Designing a minibinder for RaiA

The target is the ribosome-associated translation inhibitor RaiA from a Bdellovibrionales bacterium: MFHYQIDFPDSQVSPAVKERIEDELNELGNQYTYITSCHIAVRIPHKHKGRPFFHIHVKLEVPGKTFVIDREPETREEHRDVYLALRDTFDILERKLRKHNQKLKNHMHHKEAI

The starting binder is: MTEFEKFLKKFPNVKKNFTEKQLKELAIEYDAFRKKVLKMIGKKPNPKIEMEIRVYFTILIVNPKIKKLKSQ

Predicted complex (target, then binder):
Amino acid sequence: MFHYQIDFPDSQVSPAVKERIEDELNELGNQYTYITSCHIAVRIPHKHKGRPFFHIHVKLEVPGKTFVIDREPETREEHRDVYLALRDTFDILERKLRKHNQKLKNHMHHKEAI
Amino acid sequence: MTEFEKFLKKFPNVKKNFTEKQLKELAIEYDAFRKKVLKMIGKKPNPKIEMEIRVYFTILIVNPKIKKLKSQ
């Protein structure tokens, strides 16, 4: 397994959420075996009345590129559920990795043709 | 350390998906792939080129093999 770190800066560590992130990282790492490291922070930047909103910050390292998800997430009602926030975050990561793979494959086919 | 051993150390998610027999076969494939790429680009190996070879080998050879194993 590639090196990873999971932080909960604004709350107590949730073993269930940590396990879900580890499962997602394991699946992603099997699909994209060139991942070298990942840092994930589960944040609660706006604690108001009612349930909190969750912000997921990610820094994922591959050779020659770093993928970052740290834009302020929208205050969507779905992001009061940490598991939906995680699903959305990992969907974005996978799309970025898929695009990167296609770019690398296209580059390789160009070299082969020349 | 061989270039294949360096490859496995750099990408630990590769090794965990294969048996020792499969890794020995993969080592042979890696050496052949590496030689082909080096001949095609016509350059002396250096750390940047070795990393590119590693990444291309994961995308073109390793990841499809893992996907096939999971679908069976």

All structures and outcomes here are computed predictions, and none is an experimental measurement.

Problem. Binder F11, in a loop, rests against target Y34, T36 and P63. Determine whether binding rises after F11->L.

Solution. No, predicted binding falls steeply, and the model cannot place the binder reliably. Leucine is hydrophobic but smaller and not flat, so this patch probably needs the broad face of a ring.

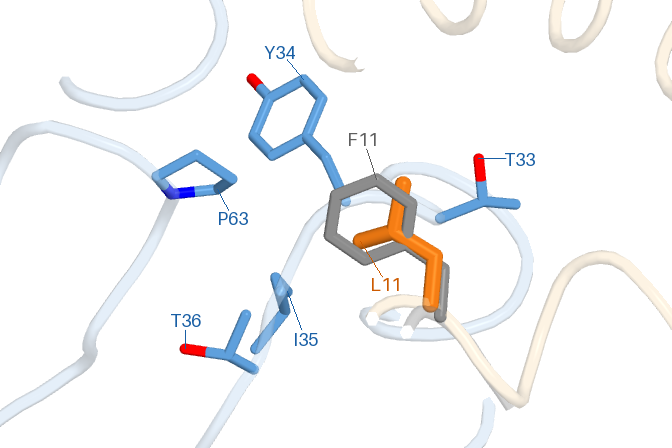
F11->L near target Y34, T36 and P63, with the old side chain gray, the new one orange and target residues blue. Here and below, any dashes link polar atoms that lie close in one sampled model; some don't hold up in repeat predictions, and the text doesn't count them.

Problem. The binder's loop also carries N17, which hydrogen-bonds to target N30. Would N17->Y, combined with F11->L at the Y34 patch, be a step backward?

Solution. Yes, modelled binding worsens greatly, again without a dependable docking. F11->L does that by itself, so we learn only that the tyrosine does not rescue it.

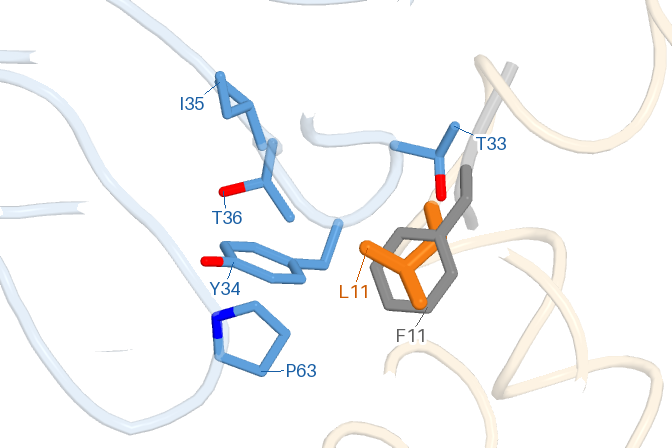
F11->L beside target Y34, T36 and P63.

Problem. Binder K10, in helix 1, grazes target T36, while V55, in helix 3, lies against target Y34 and P63. Do K10->Q and V55->A do anything to binding at all?

Solution. Yes, they sharply weaken it in the prediction, leaving the binder's position uncertain. Shrinking valine may open a gap at the patch F11 also covers, though the two mutations are not tested apart.

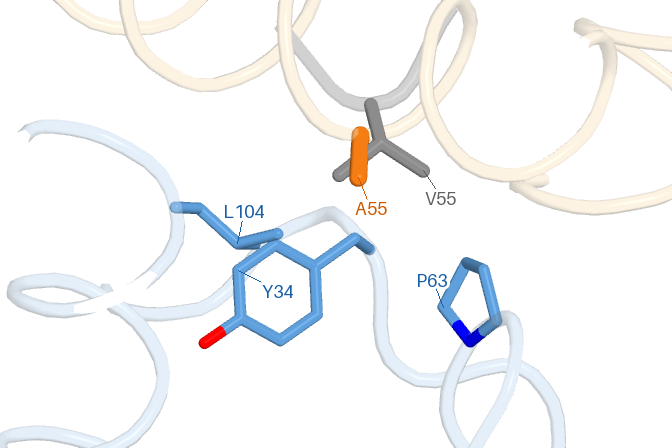
V55->A near target Y34, P63 and L104.

Problem. Binder R54, in helix 3, has no lasting contact with the target. Does R54->A compromise recognition?

Solution. No, predicted recognition improves, and this variant becomes the parent, the design on which later mutations are made. Alanine makes no steady contact either, although binder N13 gains a hydrogen bond to the backbone of target G29. Alanine's preference for helices may help, but the local contacts do not explain the gain.

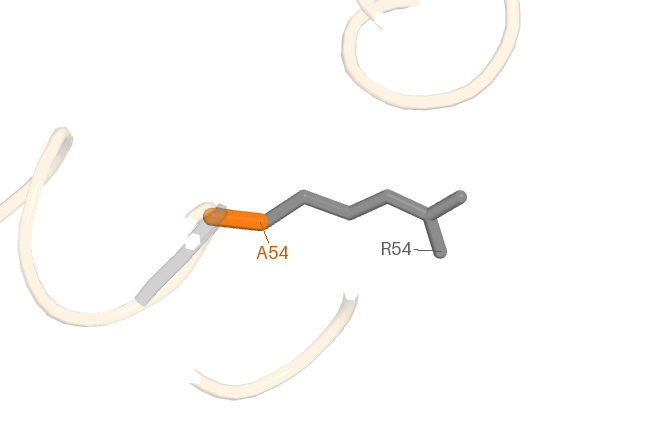
R54->A, with no target residue close enough to draw.

Problem. In this parent, binder K10 has no steady partner, and K70, late in helix 3, only brushes target E27 and N30. Which better describes the K10->R, K70->R variant: a stronger binder than the parent, or a weaker one?

Solution. A stronger one, by prediction, and both arginines carry forward. R70 forms a salt bridge with E27, R10 stays free, and binder N13 loses its bond to G29. Arginine's long reach and broad charged tip suit a carboxylate, making R70 the likelier contributor, though that is unproven.

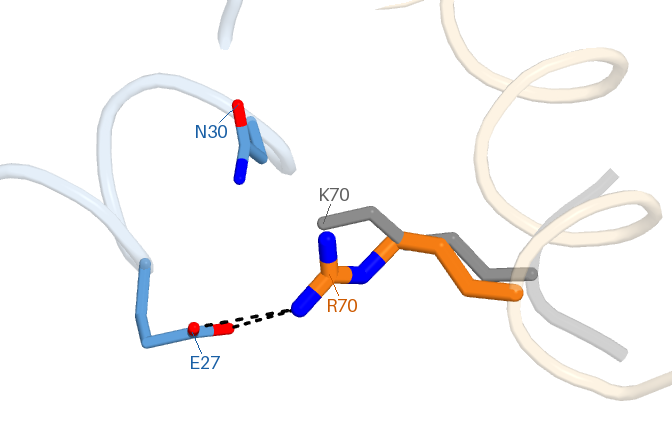
K70->R beside target E27 and N30.

Problem. Binder F11 covers target Y34, T36 and P63, and R70 pairs with target E27. Should we expect F11->D with R70->G to boost binding?

Solution. No, expect a severe decline, with no trustworthy placement. Aspartate brings a charge to a largely nonpolar patch, while glycine removes the salt bridge and tends to loosen helices. Either could be responsible.

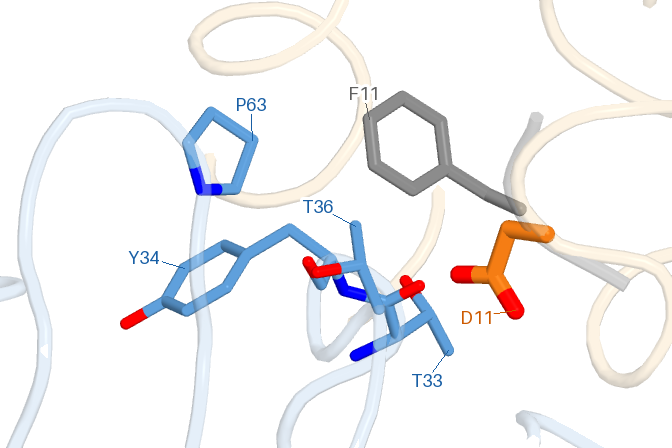
F11->D near target Y34, T36 and P63, with the variant laid onto the earlier design's pose.

Problem. In binder helix 3, V62 lightly touches target T33, and I66 skims N30 and T33. Determine whether binding rises after V62->T and I66->N.

Solution. No, the computed binding drops a long way. T62 grazes target N30, Q31 and T33, and N66 has no steady contact. The binder's loop also shifts: F11 leaves T36, P12 leaves M1, and N13 and N17 find new bonds to the target backbone. The two nonpolar side chains may support the fit more than their light contacts suggest.

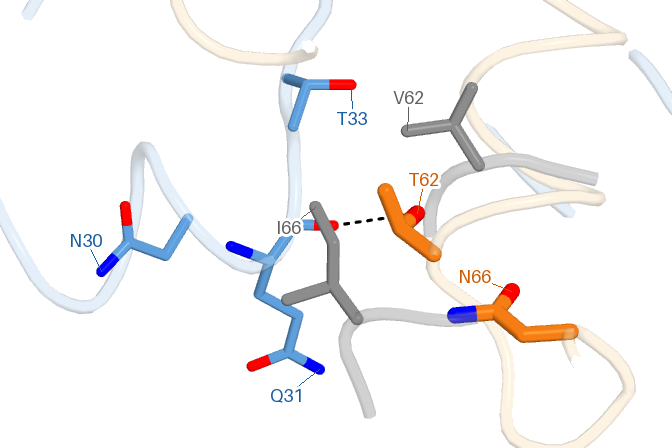
V62->T and I66->N near target N30, Q31 and T33.

Problem. Binder Y56, in helix 3, lies on target L104 and M108 and hydrogen-bonds to the L104 backbone. Would Y56->N, together with F11->T at the Y34 patch, be a step backward?

Solution. Yes, a large one in the model, which finds no convincing arrangement of the complex. Two rings give way to small polar groups, probably leaving nonpolar surface uncovered at both sites. We cannot divide the blame.

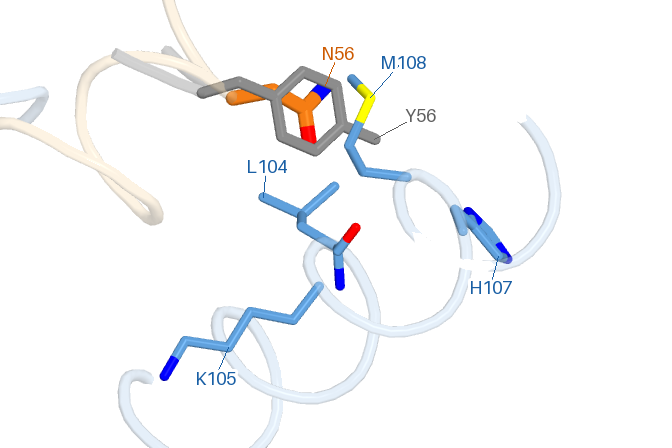
Y56->N near target L104, K105, H107 and M108.

Problem. K16, in the binder's loop, hydrogen-bonds to target N26. Does K16->L do anything to binding at all?

Solution. Not really, it is predicted to be neutral, and the parent keeps K16. Leucine settles against target M1 instead, and binder F11 adds contact with T33. Nonpolar contact may make up for the hydrogen bond, or that bond may be worth little.

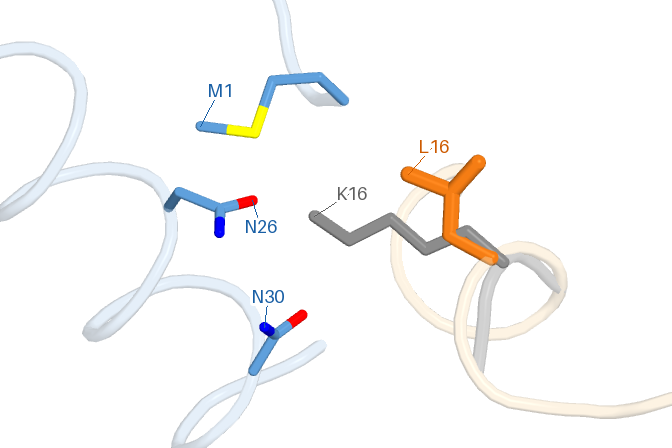
K16->L among target M1, N26 and N30.

Problem. P12, in the same binder loop, sits against target M1. Does P12->I compromise recognition?

Solution. Yes, predicted recognition suffers badly. Isoleucine touches both M1 and F2 of the target, but binder N13 loses contact with T33. Proline's rigid backbone probably holds the loop in shape, which extra contact does not replace.

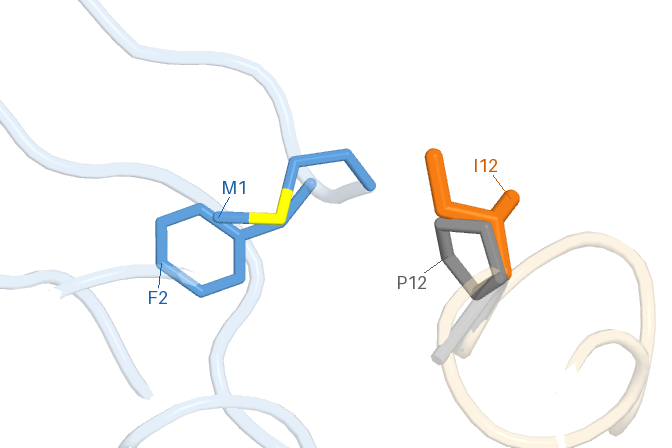
P12->I beside target M1 and F2.

Problem. Binder I59, in helix 3, nestles among target Y34, N101, L104 and K105, and R70 bridges to target E27. Is the I59->L, R70->W variant a stronger binder than the parent, or a weaker one?

Solution. A much weaker one, as modelled. L59 loses K105, and W70 trades the salt bridge for contact with target M108. Despite gains elsewhere, binder N17 and Y56 lose their hydrogen bonds and L60 leaves K105. Altered branching, the missing charge, or both may unsettle the helix's fit.

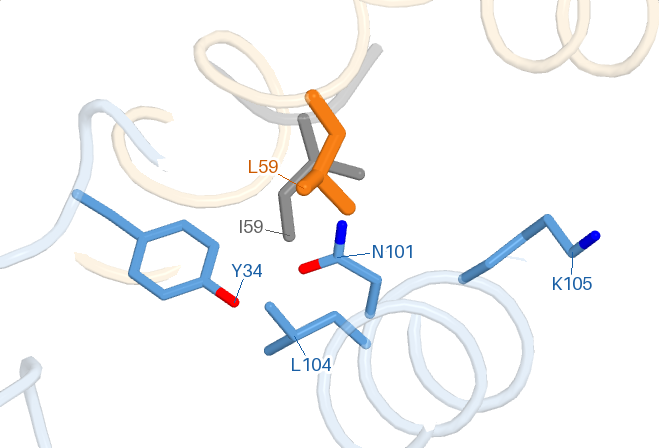
I59->L among target Y34, N101, L104 and K105.

Problem. Binder helix 3 makes salt bridges from E52 to target K111 and from R70 to target E27. Should we expect E52->Y with R70->Q to boost binding?

Solution. No, expect a steep decline. Y52 finds no steady partner, and Q70 merely brushes target N30. Neither carries a charge, so the lost pairings are a plausible cause, though their separate worth is unknown.

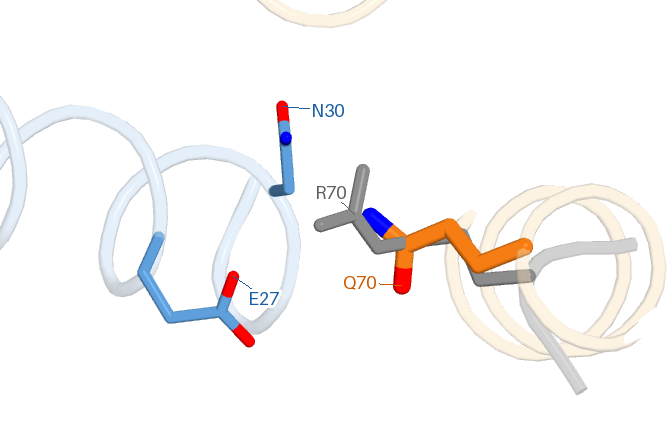
R70->Q near target E27 and N30.

Problem. In the binder's loop, F11 meets target Y34, T36 and P63, and V14 leans on target T33. Determine whether binding rises after F11->W and V14->T.

Solution. No, it is predicted to fall heavily. W11 keeps Y34 and P63, exchanges T36 for T33 and bonds to the Y34 backbone, while T14 hardly reaches T33. Binder P12 loses target M1, and N13 swaps its bond to the F2 backbone for bonds to M1 and G29. The bulkier ring or the more polar threonine may displace the loop.

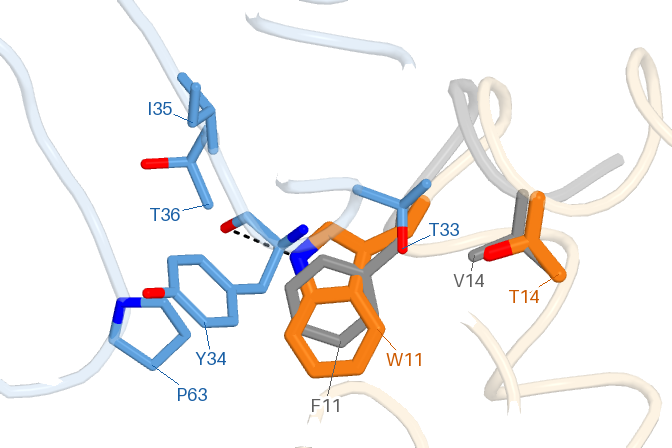
F11->W and V14->T near target T33, Y34, T36 and P63.

Problem. In binder helix 3, T58 grazes target T33 and Y34, while N63 touches T33 and hydrogen-bonds to it and to the target's Q31 backbone. Would T58->S with N63->D be a step backward?

Solution. No, a predicted step forward, and both enter the parent. S58 lies against Y34 and hydrogen-bonds to its backbone and to T33. D63 gives up Q31 but contacts target Y32 and bonds to both the side chain and backbone of T33. Binder F11 also gains T33, and I66 settles onto N30. Dropping a methyl may let serine approach closer, and aspartate is a good acceptor for a backbone NH, but the credit belongs to the pair.

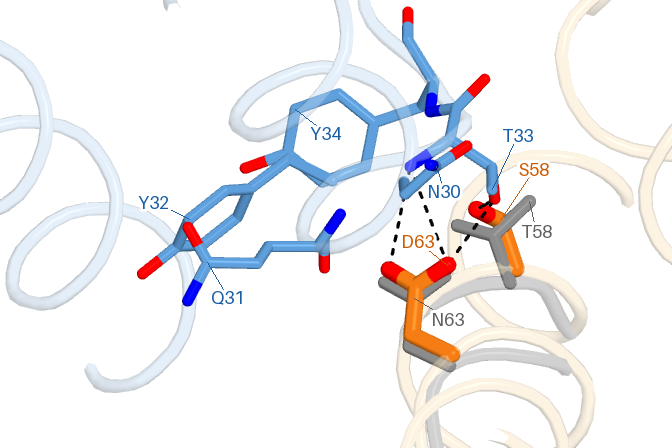
T58->S and N63->D beside target Q31, Y32, T33 and Y34.

Problem. Binder F11 now touches target T33, Y34, T36 and P63, and Y56 covers target L104 and M108 while bonding to the L104 backbone. Do F11->Y and Y56->W do anything to binding at all?

Solution. Not really, the prediction is about level, and the parent stands. Y11 keeps all but T33, and W56 retains the tyrosine's contacts while reaching target H107 and K111. However, binder S58 loses its hydrogen bonds. Both sites seem to tolerate these rings, though a gain could be masking a loss.

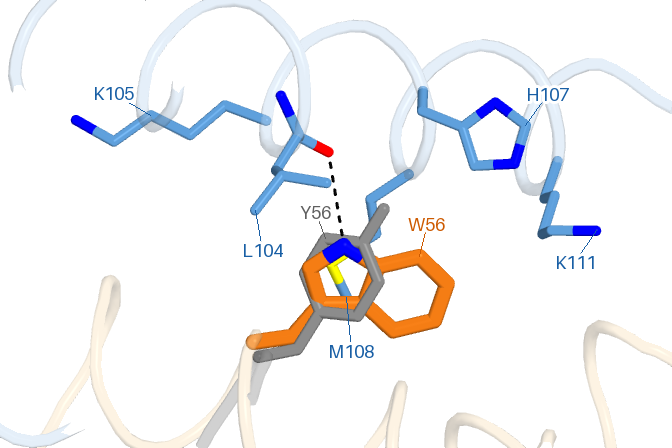
Y56->W beside target L104, H107, M108 and K111.

Problem. Binder I66, in helix 3, rests on target N30. Does I66->T compromise recognition?

Solution. Yes, severely, according to the model. Threonine holds no steady contact. Some contacts form elsewhere, but binder P12 leaves target F2, binder F33 leaves M108, and Y56 loses its backbone bond. Together with the earlier N66 variant, this suggests that a sizeable nonpolar side chain here helps seat the binder.

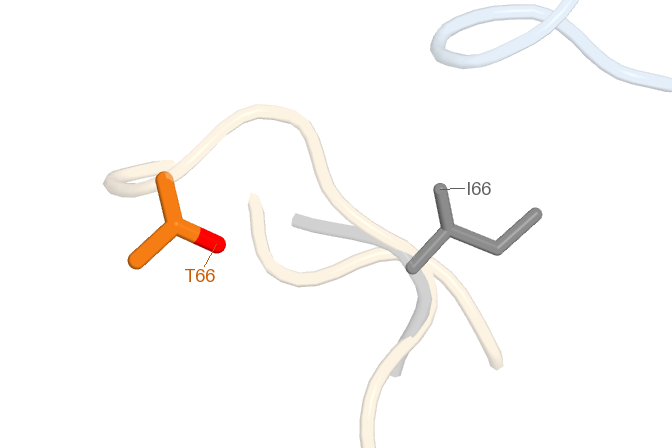
I66->T, with the old binder laid onto the new pose and no target residue close enough to draw.

The best design comes from the T58->S, N63->D round and also carries K10->R, R54->A and K70->R. It is predicted to bind far better than the start, with a confidently modelled interface.

Its sequence is: MTEFEKFLKRFPNVKKNFTEKQLKELAIEYDAFRKKVLKMIGKKPNPKIEMEIAVYFSILIVDPKIKKLRSQ

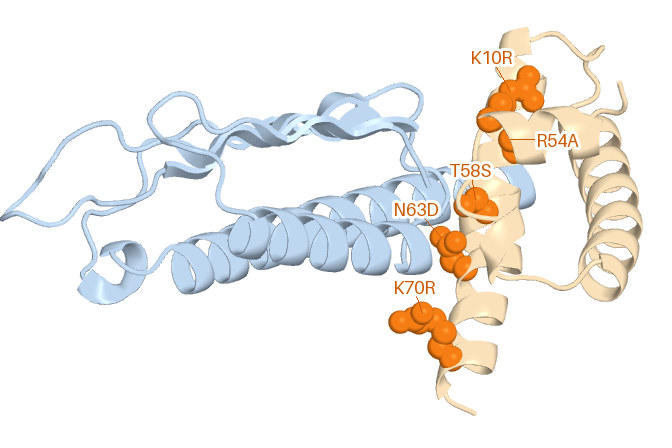
The final complex, with the target pale blue, the binder pale orange and the changed side chains as orange spheres.

The predictions favor covering target Y34, T36 and P63 with phenylalanine at binder position 11, or perhaps tyrosine, with V55 alongside and P12 shaping the loop. Along the target's L104 to M108 stretch, they favor an aromatic at binder position 56 and nonpolar I59 and L60. Around target T33, they favor short hydrogen-bonding side chains, binder S58 and D63 together, with I66 against target N30 and R70 opposite target E27. Away from the interface, alanine is preferred to arginine at binder position 54.

The clearest things to avoid, each predicted to be costly by itself, are leucine at 11, isoleucine at 12 and threonine at 66. Shrinking V55 or Y56 and removing the charge at 70 also look risky, although that evidence comes only from paired mutations.